Q: Which surface does this nanobody cover on its target, a DUF2267 domain-containing protein from Streptomyces?

The target is: MTFEQLLEKVRYEGAYPARAQAEEVVHAVLAAFGRQLTGDEHVELTARLPQEAAVSFTTEIPAIEPLTGWGFVKDLASHTGGTAATTRWDTGTVLRVVAQLAGEELISRSIVQLPWLRTAVRPR

The starting binder is: DVQLVESGGGLVQPGGSLRLSCAASESLASIKLLAWYRQGPGEQRELVAVIVGDDFELYADSVKGRFTISRDNAKNMVYLLMSNLRPEDTAVYYCNRLTRSPWGQGTQVTVSS

Modelled complex:
Amino acid sequence: MTFEQLLEKVRYEGAYPARAQAEEVVHAVLAAFGRQLTGDEHVELTARLPQEAAVSFTTEIPAIEPLTGWGFVKDLASHTGGTAATTRWDTGTVLRVVAQLAGEELISRSIVQLPWLRTAVRPR
Amino acid sequence: DVQLVESGGGLVQPGGSLRLSCAASESLASIKLLAWYRQGPGEQRELVAVIVGDDFELYADSVKGRFTISRDNAKNMVYLLMSNLRPEDTAVYYCNRLTRSPWGQGTQVTVSS
Repeated sequence: MTFEQLLEKVRYEGAYPARAQAEEVVHAVLAAFGRQLTGDEHVELTARLPQEAAVSFTTEIPAIEPLTGWGFVKDLASHTGGTAATTRWDTGTVLRVVAQLAGEELISRSIVQLPWLRTAVRPR
Repeated sequence: DVQLVESGGGLVQPGGSLRLSCAASESLASIKLLAWYRQGPGEQRELVAVIVGDDFELYADSVKGRFTISRDNAKNMVYLLMSNLRPEDTAVYYCNRLTRSPWGQGTQVTVSS
């Protein structure tokens, strides 16, 4: 899957009005997700993403303290200026599309500590 | 904990080249992902390049085509070859294995005429 195909899938599934908005959402969610992962899951996902997404996912090193699911939503919302509701929607949309691309098992392992994300990434 | 020590920074004129080094305290053969980051004056730290395994490389758009990341497992070294340097490349450069460890001291690169 190319980055363009990933963006169009995110735009459609998230009901975003334009490609530019879907792109911003993808970058923000992946950067926040990358701050939470270490070890093999980070390495595996980096290698399975389109290059543009992998750069966003690797933009920052993982945080010293991992966040809870609610802490994750707050952290992402503070970076984007969104509400908790839009942030949960954005996160679920991006991670569901990434799970289709990179593998549902990998995403499931990556979010085991983040219960809110498991709910958000379930099929709709 | 694996310690990573950056070196090779310095003052260089625009258009010049430098090679940064990152020395690991343990065998790099077991470390799958290594990355260079940089932080310019008054700016946030940003990704520069990533190497996964021996041959999968990623670059930030701002450095693509000018910088090359590489590793030498026998010497426990990771390198960043920087070419055609610009004033905006001025920063402290850090290497990291994407763990929850603190950043190292970094190495200063200054690009000025």

A: It covers a mostly helical stretch, from target H42 to T58, and the following loop through I64. Binder CDR1 and CDR2 meet the helices, while CDR3 and framework residues Y37 and W103 gather around target I61. Numbering is sequential along each chain. Every structure and outcome here is a computational prediction, not a measurement.

Q: What does L98G in CDR3 do?

A: Computed binding goes down sharply. Binder L98 rests against target H42, T58, I61 and P62, and with glycine the model finds no reliable placement. Losing that nonpolar bulk probably leaves this version of CDR3 unsupported.

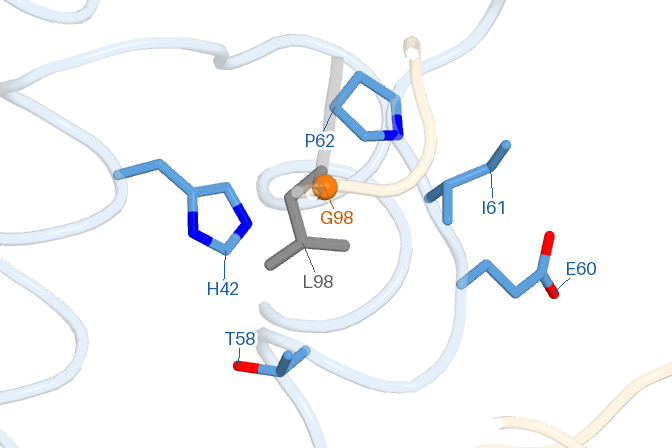
L98G is overlaid on the earlier pose, with the old side chain gray, the new residue orange, and target H42, T58, I61 and P62 blue. Only one of the repeated predictions is pictured each time, with dashes for its possible hydrogen bonds; the text counts only contacts that most of the models share.

Q: And F56K, in CDR2?

A: This mutant outperforms the start in silico and becomes the working design. Phenylalanine only leans on target A47. Lysine keeps that contact and hydrogen-bonds to the backbone of target T46, A47 and L49, while binder V52 also reaches A47. The amine likely suits carbonyl oxygens left exposed where the helix ends.

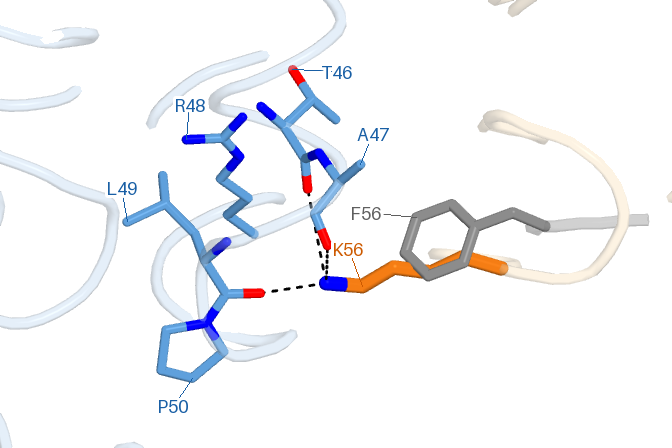
F56K is shown beside target T46, A47 and L49.

Q: How does K56V compare?

A: The modelled interaction gets weaker. Valine has no lasting target contact, and binder V52 loses target A47. A short hydrocarbon side chain cannot replace lysine's hydrogen bonds, which plausibly explains the drop.

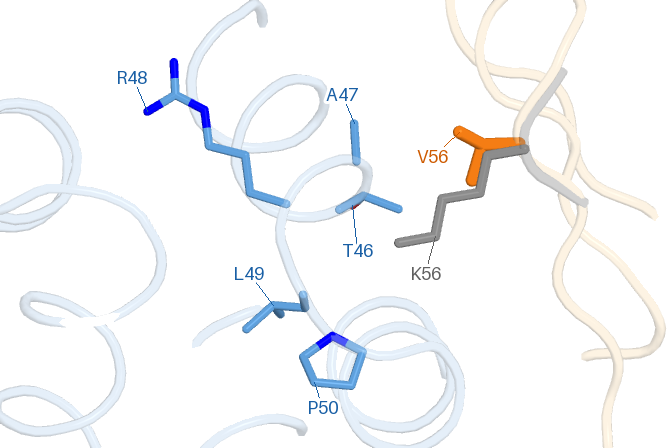
K56V appears with target T46 through P50.

Q: What about D54E+D55T+K56I+E57T, all in CDR2?

A: It underperforms in silico. Binder I56 touches target A47 without hydrogen bonding, and V52 again loses A47. Binder positions 54 and 55 have no stable contact either way, and 57 gives up a faint one with target Q51. Losing lysine is the likeliest cause, though it is not isolated here.

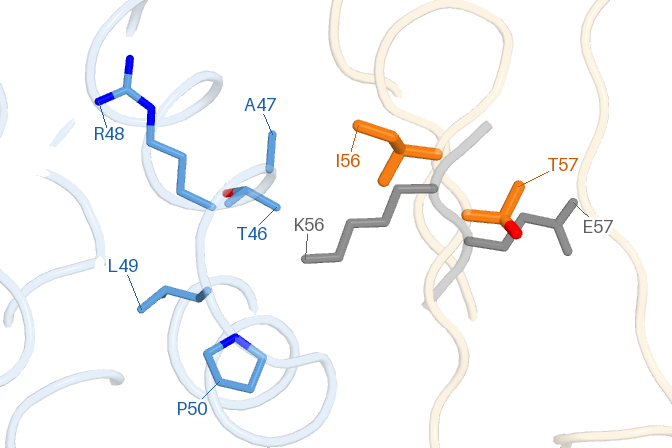
K56I+E57T is drawn near target T46 through P50.

Q: What happens with A29S+L98G+T99D+R100N, spanning CDR1 and CDR3?

A: Computed binding goes up, and all four mutations enter the working design. Binder position 29 stays off the target. The packing of L98 and the hydrogen bond from R100 to target T38 give way to light contacts: G98 with target H42, I61 and P62, D99 with P62, and N100 with T38 and I61 through I64. These do not explain the gain, but the effect of L98G evidently depends on the surrounding sequence.

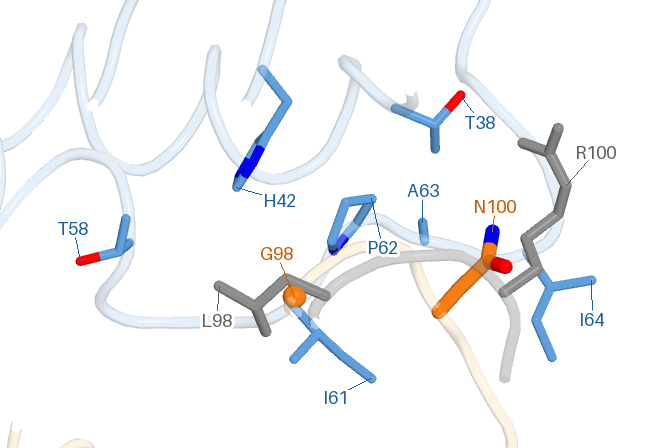
L98G+R100N is shown with target T38, H42, T58 and I61 through I64.

Q: Does V52I in CDR2 matter?

A: By the model, this mutant is far less likely to bind. Both side chains sit against target T46 and A47, so the contacts offer no explanation. There may be little room for an extra carbon.

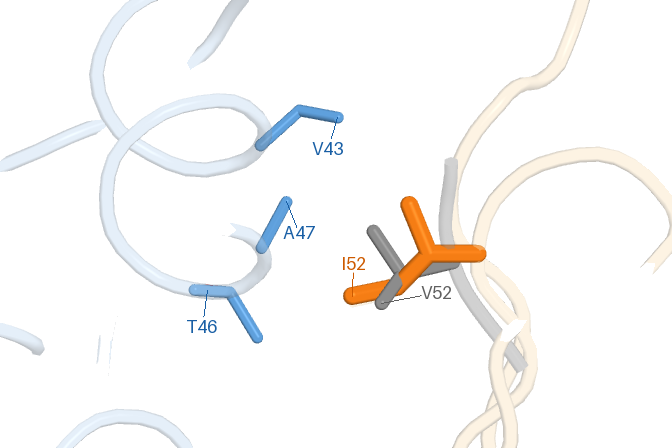
V52I appears beside target V43, T46 and A47.

Q: How does N96Y in CDR3 fare?

A: It underperforms the working design in silico. A glancing contact with target I61 becomes one with P62, while binder K32 loses target V43 and binder L47 loses target T58. The large ring may nudge the whole nanobody out of position.

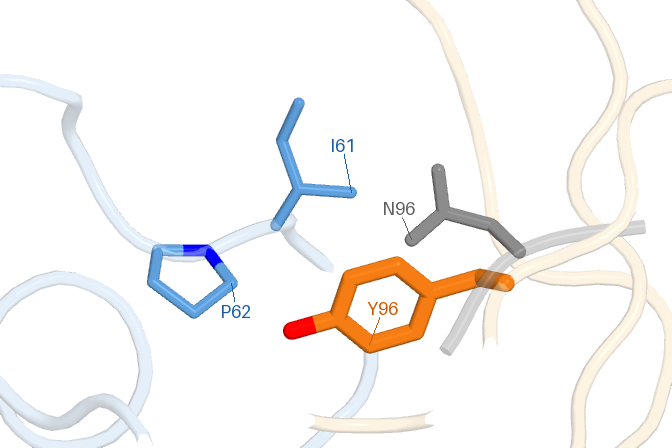
N96Y is drawn with target I61 and P62.

Q: And E57H+L58M+G98F+D99Y, across CDR2 and CDR3?

A: The modelled interaction gets much weaker. Beforehand, binder L58 lies against target Q51 and A54, and the other three positions only graze the target. The mutant has no dependable pose, and no single mutation can be blamed.

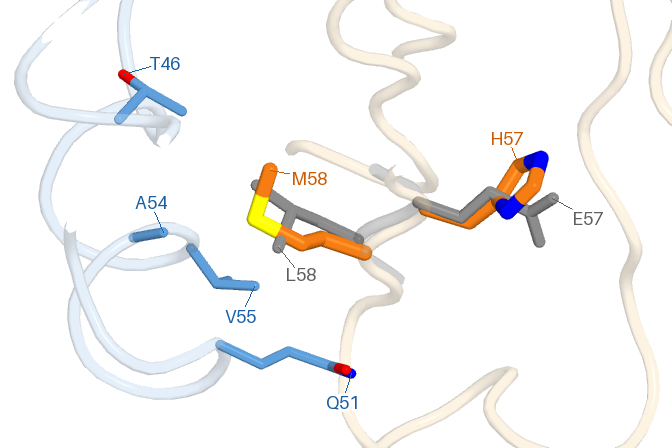
E57H+L58M is shown with target T46, Q51, A54 and V55.

Q: What does the pair E57W+G98F give?

A: Computed binding goes down steeply. Binder F98 settles against target H42, T58, I61 and P62, where glycine makes little contact. However, W57 loses the light touch on target Q51, and binder V52 loses target T46. Added bulk in one place may disturb the fit elsewhere, though either mutation could be responsible.

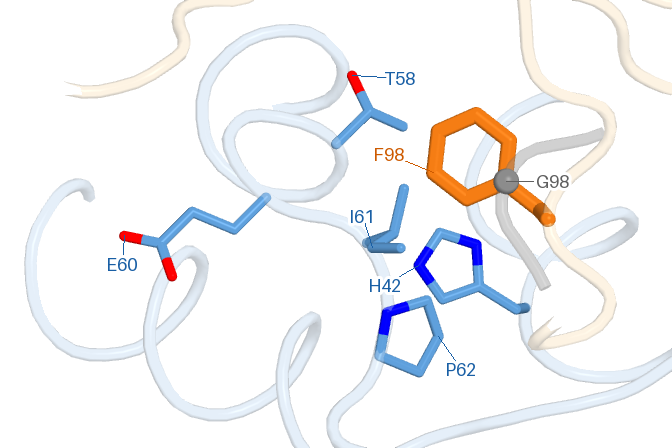
G98F appears among target H42, T58, I61 and P62.

Q: What about V52L+G98I?

A: The model makes it less likely to bind. Binder L52 keeps valine's contacts with target T46 and A47, and I98 gains packing against H42, T58 and P62, but binder K56 no longer rests on A47. Again a mutant with a larger residue 98 falls short, with a second mutation clouding the cause.

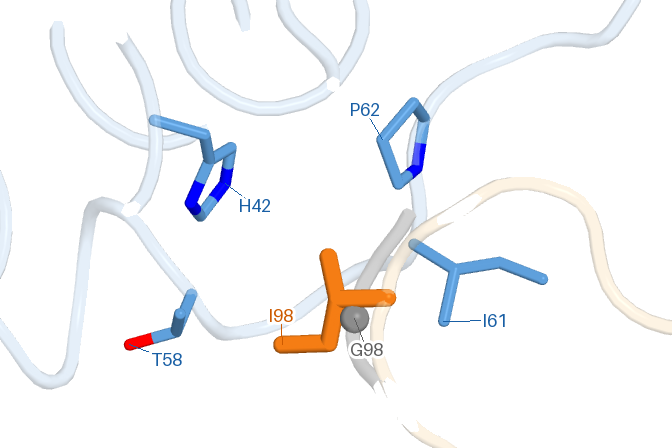
G98I is drawn beside target H42, T58, I61 and P62.

Q: How does K56L turn out?

A: It underperforms badly in silico. In the working design, lysine hydrogen-bonds to the backbone of target A47 and L49, whereas leucine yields no convincing complex. Like valine and isoleucine, it has no side-chain donor, which this site appears to favor.

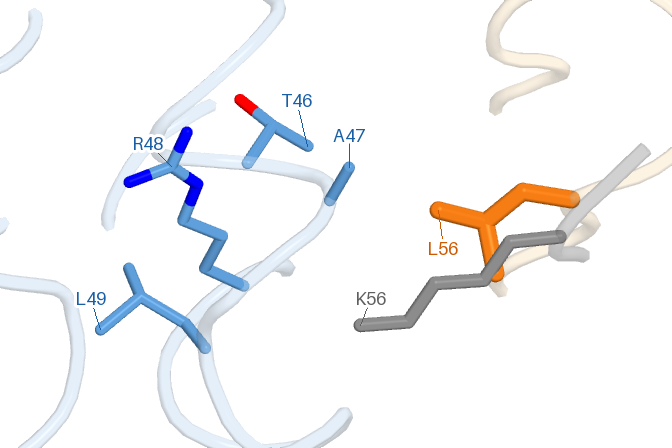
K56L is shown near target T46 through L49.

Q: And L58N, farther along CDR2?

A: The modelled interaction becomes far weaker. Leucine covers target Q51 and A54, and with asparagine the binder cannot be placed reliably. A polar amide is probably a poor partner for the methyl group of A54 and the carbon stem of Q51.

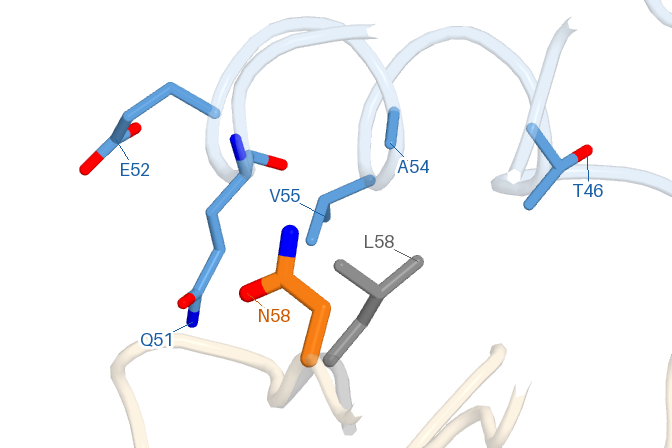
L58N is overlaid on the earlier pose beside target Q51, A54 and V55.

Q: What does the neighboring Y59E do?

A: Computed binding goes down. Both residues merely brush target Q51 and V55, while binder K32 loses target V43. The local contacts leave the drop unexplained, though exchanging a ring for a charge could unsettle CDR2.

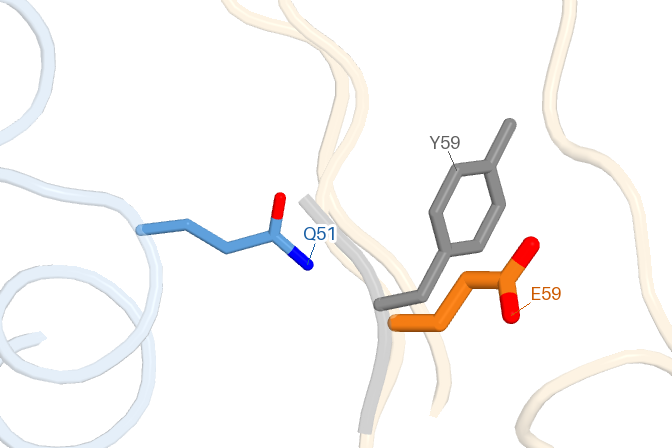
Y59E appears with target Q51.

Q: How about L33W+V50I+V52L+Y59S, in CDR1 and CDR2?

A: This mutant is much less likely to bind, by the model, and has no trustworthy pose. In the working design, binder L33 and V52 together cover target V43, T46 and A47, while V50 and Y59 make only light contact. Enlarging side chains against that helix may crowd it, but the four effects cannot be separated.

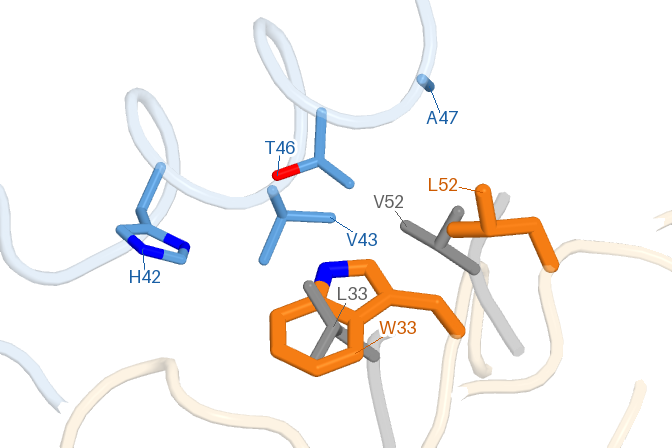
L33W+V52L is drawn with target H42, V43, T46 and A47.

Q: What comes of V50H?

A: Computed binding falls a long way. Valine just reaches target T58, and histidine leaves the placement uncertain. A rigid, polar ring may not fit between the two proteins here.

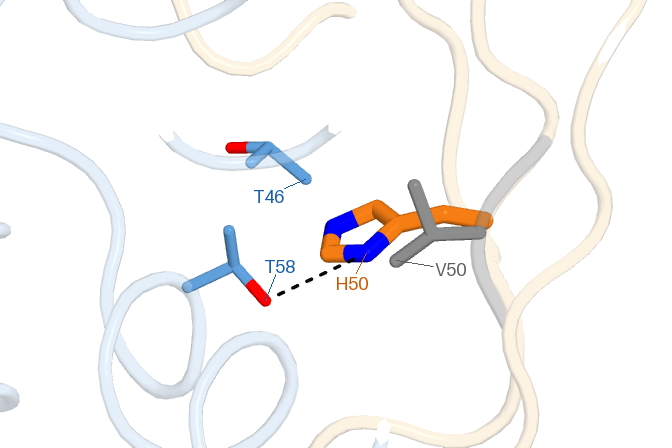
V50H is shown beside target T46 and T58.

Q: And V50I by itself?

A: The modelled interaction is about unchanged, so the working design keeps valine. Isoleucine makes fuller contact with target T46 and T58, but binder L58 loses target A54. The gain and loss may cancel.

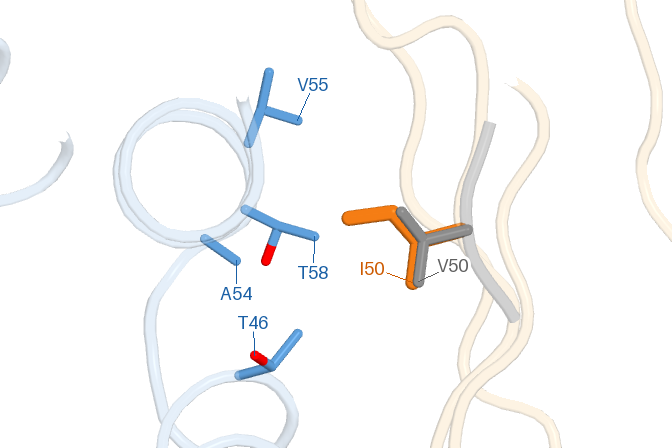
V50I appears with target T46, A54, V55 and T58.

Q: Where does K56R+E57T land?

A: It performs about equally in silico and is not carried forward. Arginine hydrogen-bonds to the backbone of target T46, A47 and L49, without lysine's packing on A47. Binder T57 skims target Q51 as glutamate does, and binder N96 closes on target I61. This supports the idea that position 56 favors a long, positively charged donor.

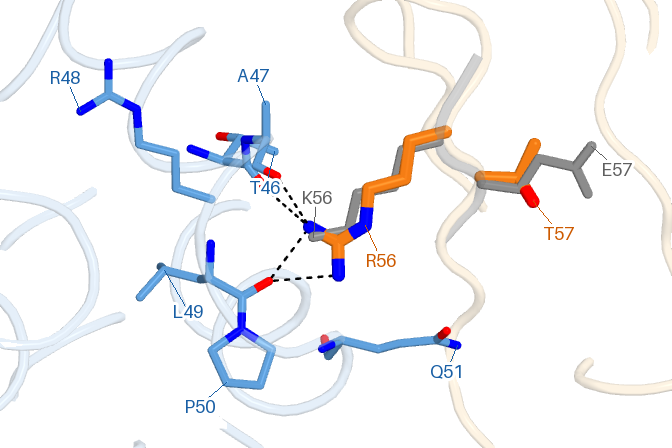
K56R+E57T is drawn near target T46 through Q51.

Q: What does G53S+Y59F in CDR2 do?

A: The modelled interaction gets stronger, and this becomes the working design. Binder S53 lightly touches target V43 and A47, where glycine has no stable contact, and F59 brushes Q51 and V55 like tyrosine. Binder K56 regains its hydrogen bond to target T46, and binder N96 rests against target I61. The pair may seat the binder better, but neither mutation earns the credit alone.

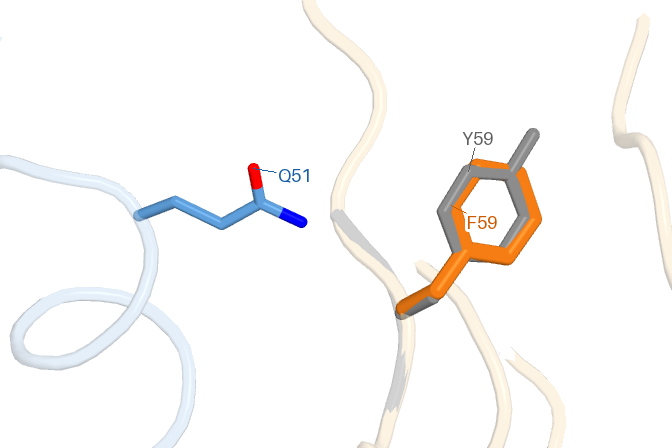
Y59F is shown with target Q51.

Q: Which design comes out best overall?

A: The one carrying A29S+G53S+F56K+Y59F+L98G+T99D+R100N. It far outperforms the start in silico, with moderate confidence in its predicted interface.

Its sequence is: DVQLVESGGGLVQPGGSLRLSCAASESLSSIKLLAWYRQGPGEQRELVAVIVSDDKELFADSVKGRFTISRDNAKNMVYLLMSNLRPEDTAVYYCNRGDNSPWGQGTQVTVSS

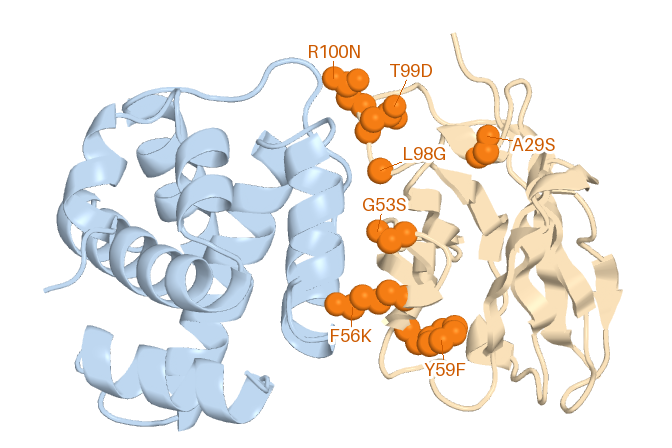
The final complex has the target pale blue and the binder pale orange, with side chains that differ from the start as orange spheres.

Q: So what does this target want from a binder?

A: The predictions favor a long, positively charged donor at binder position 56, lysine or probably arginine, facing the backbone of target T46, A47 and L49. Around it they favor modest nonpolar side chains: binder L33 on target V43 and T46, V52 on T46 and A47, and L58 on Q51 and A54. Binder position 50 accepts valine or isoleucine, and S53 with F59 is favored as a pair.

Binder Y37, N96 and W103 surround target I61, with Y37 also hydrogen-bonding to the backbone of target T58. Binder K32 meets target V43, and binder L47 meets V55 and T58. Of these five binder residues, only N96 is tested by mutation. Binder N100 hydrogen-bonds to the backbone of target A63, but it and G98 are favored only as part of a combination.

The predictions argue against hydrophobic residues at binder position 56, asparagine at 58, histidine at 50, glutamate at 59, and extra bulk at 52 or 96. They also suggest judging any new contact by what it costs elsewhere in the interface.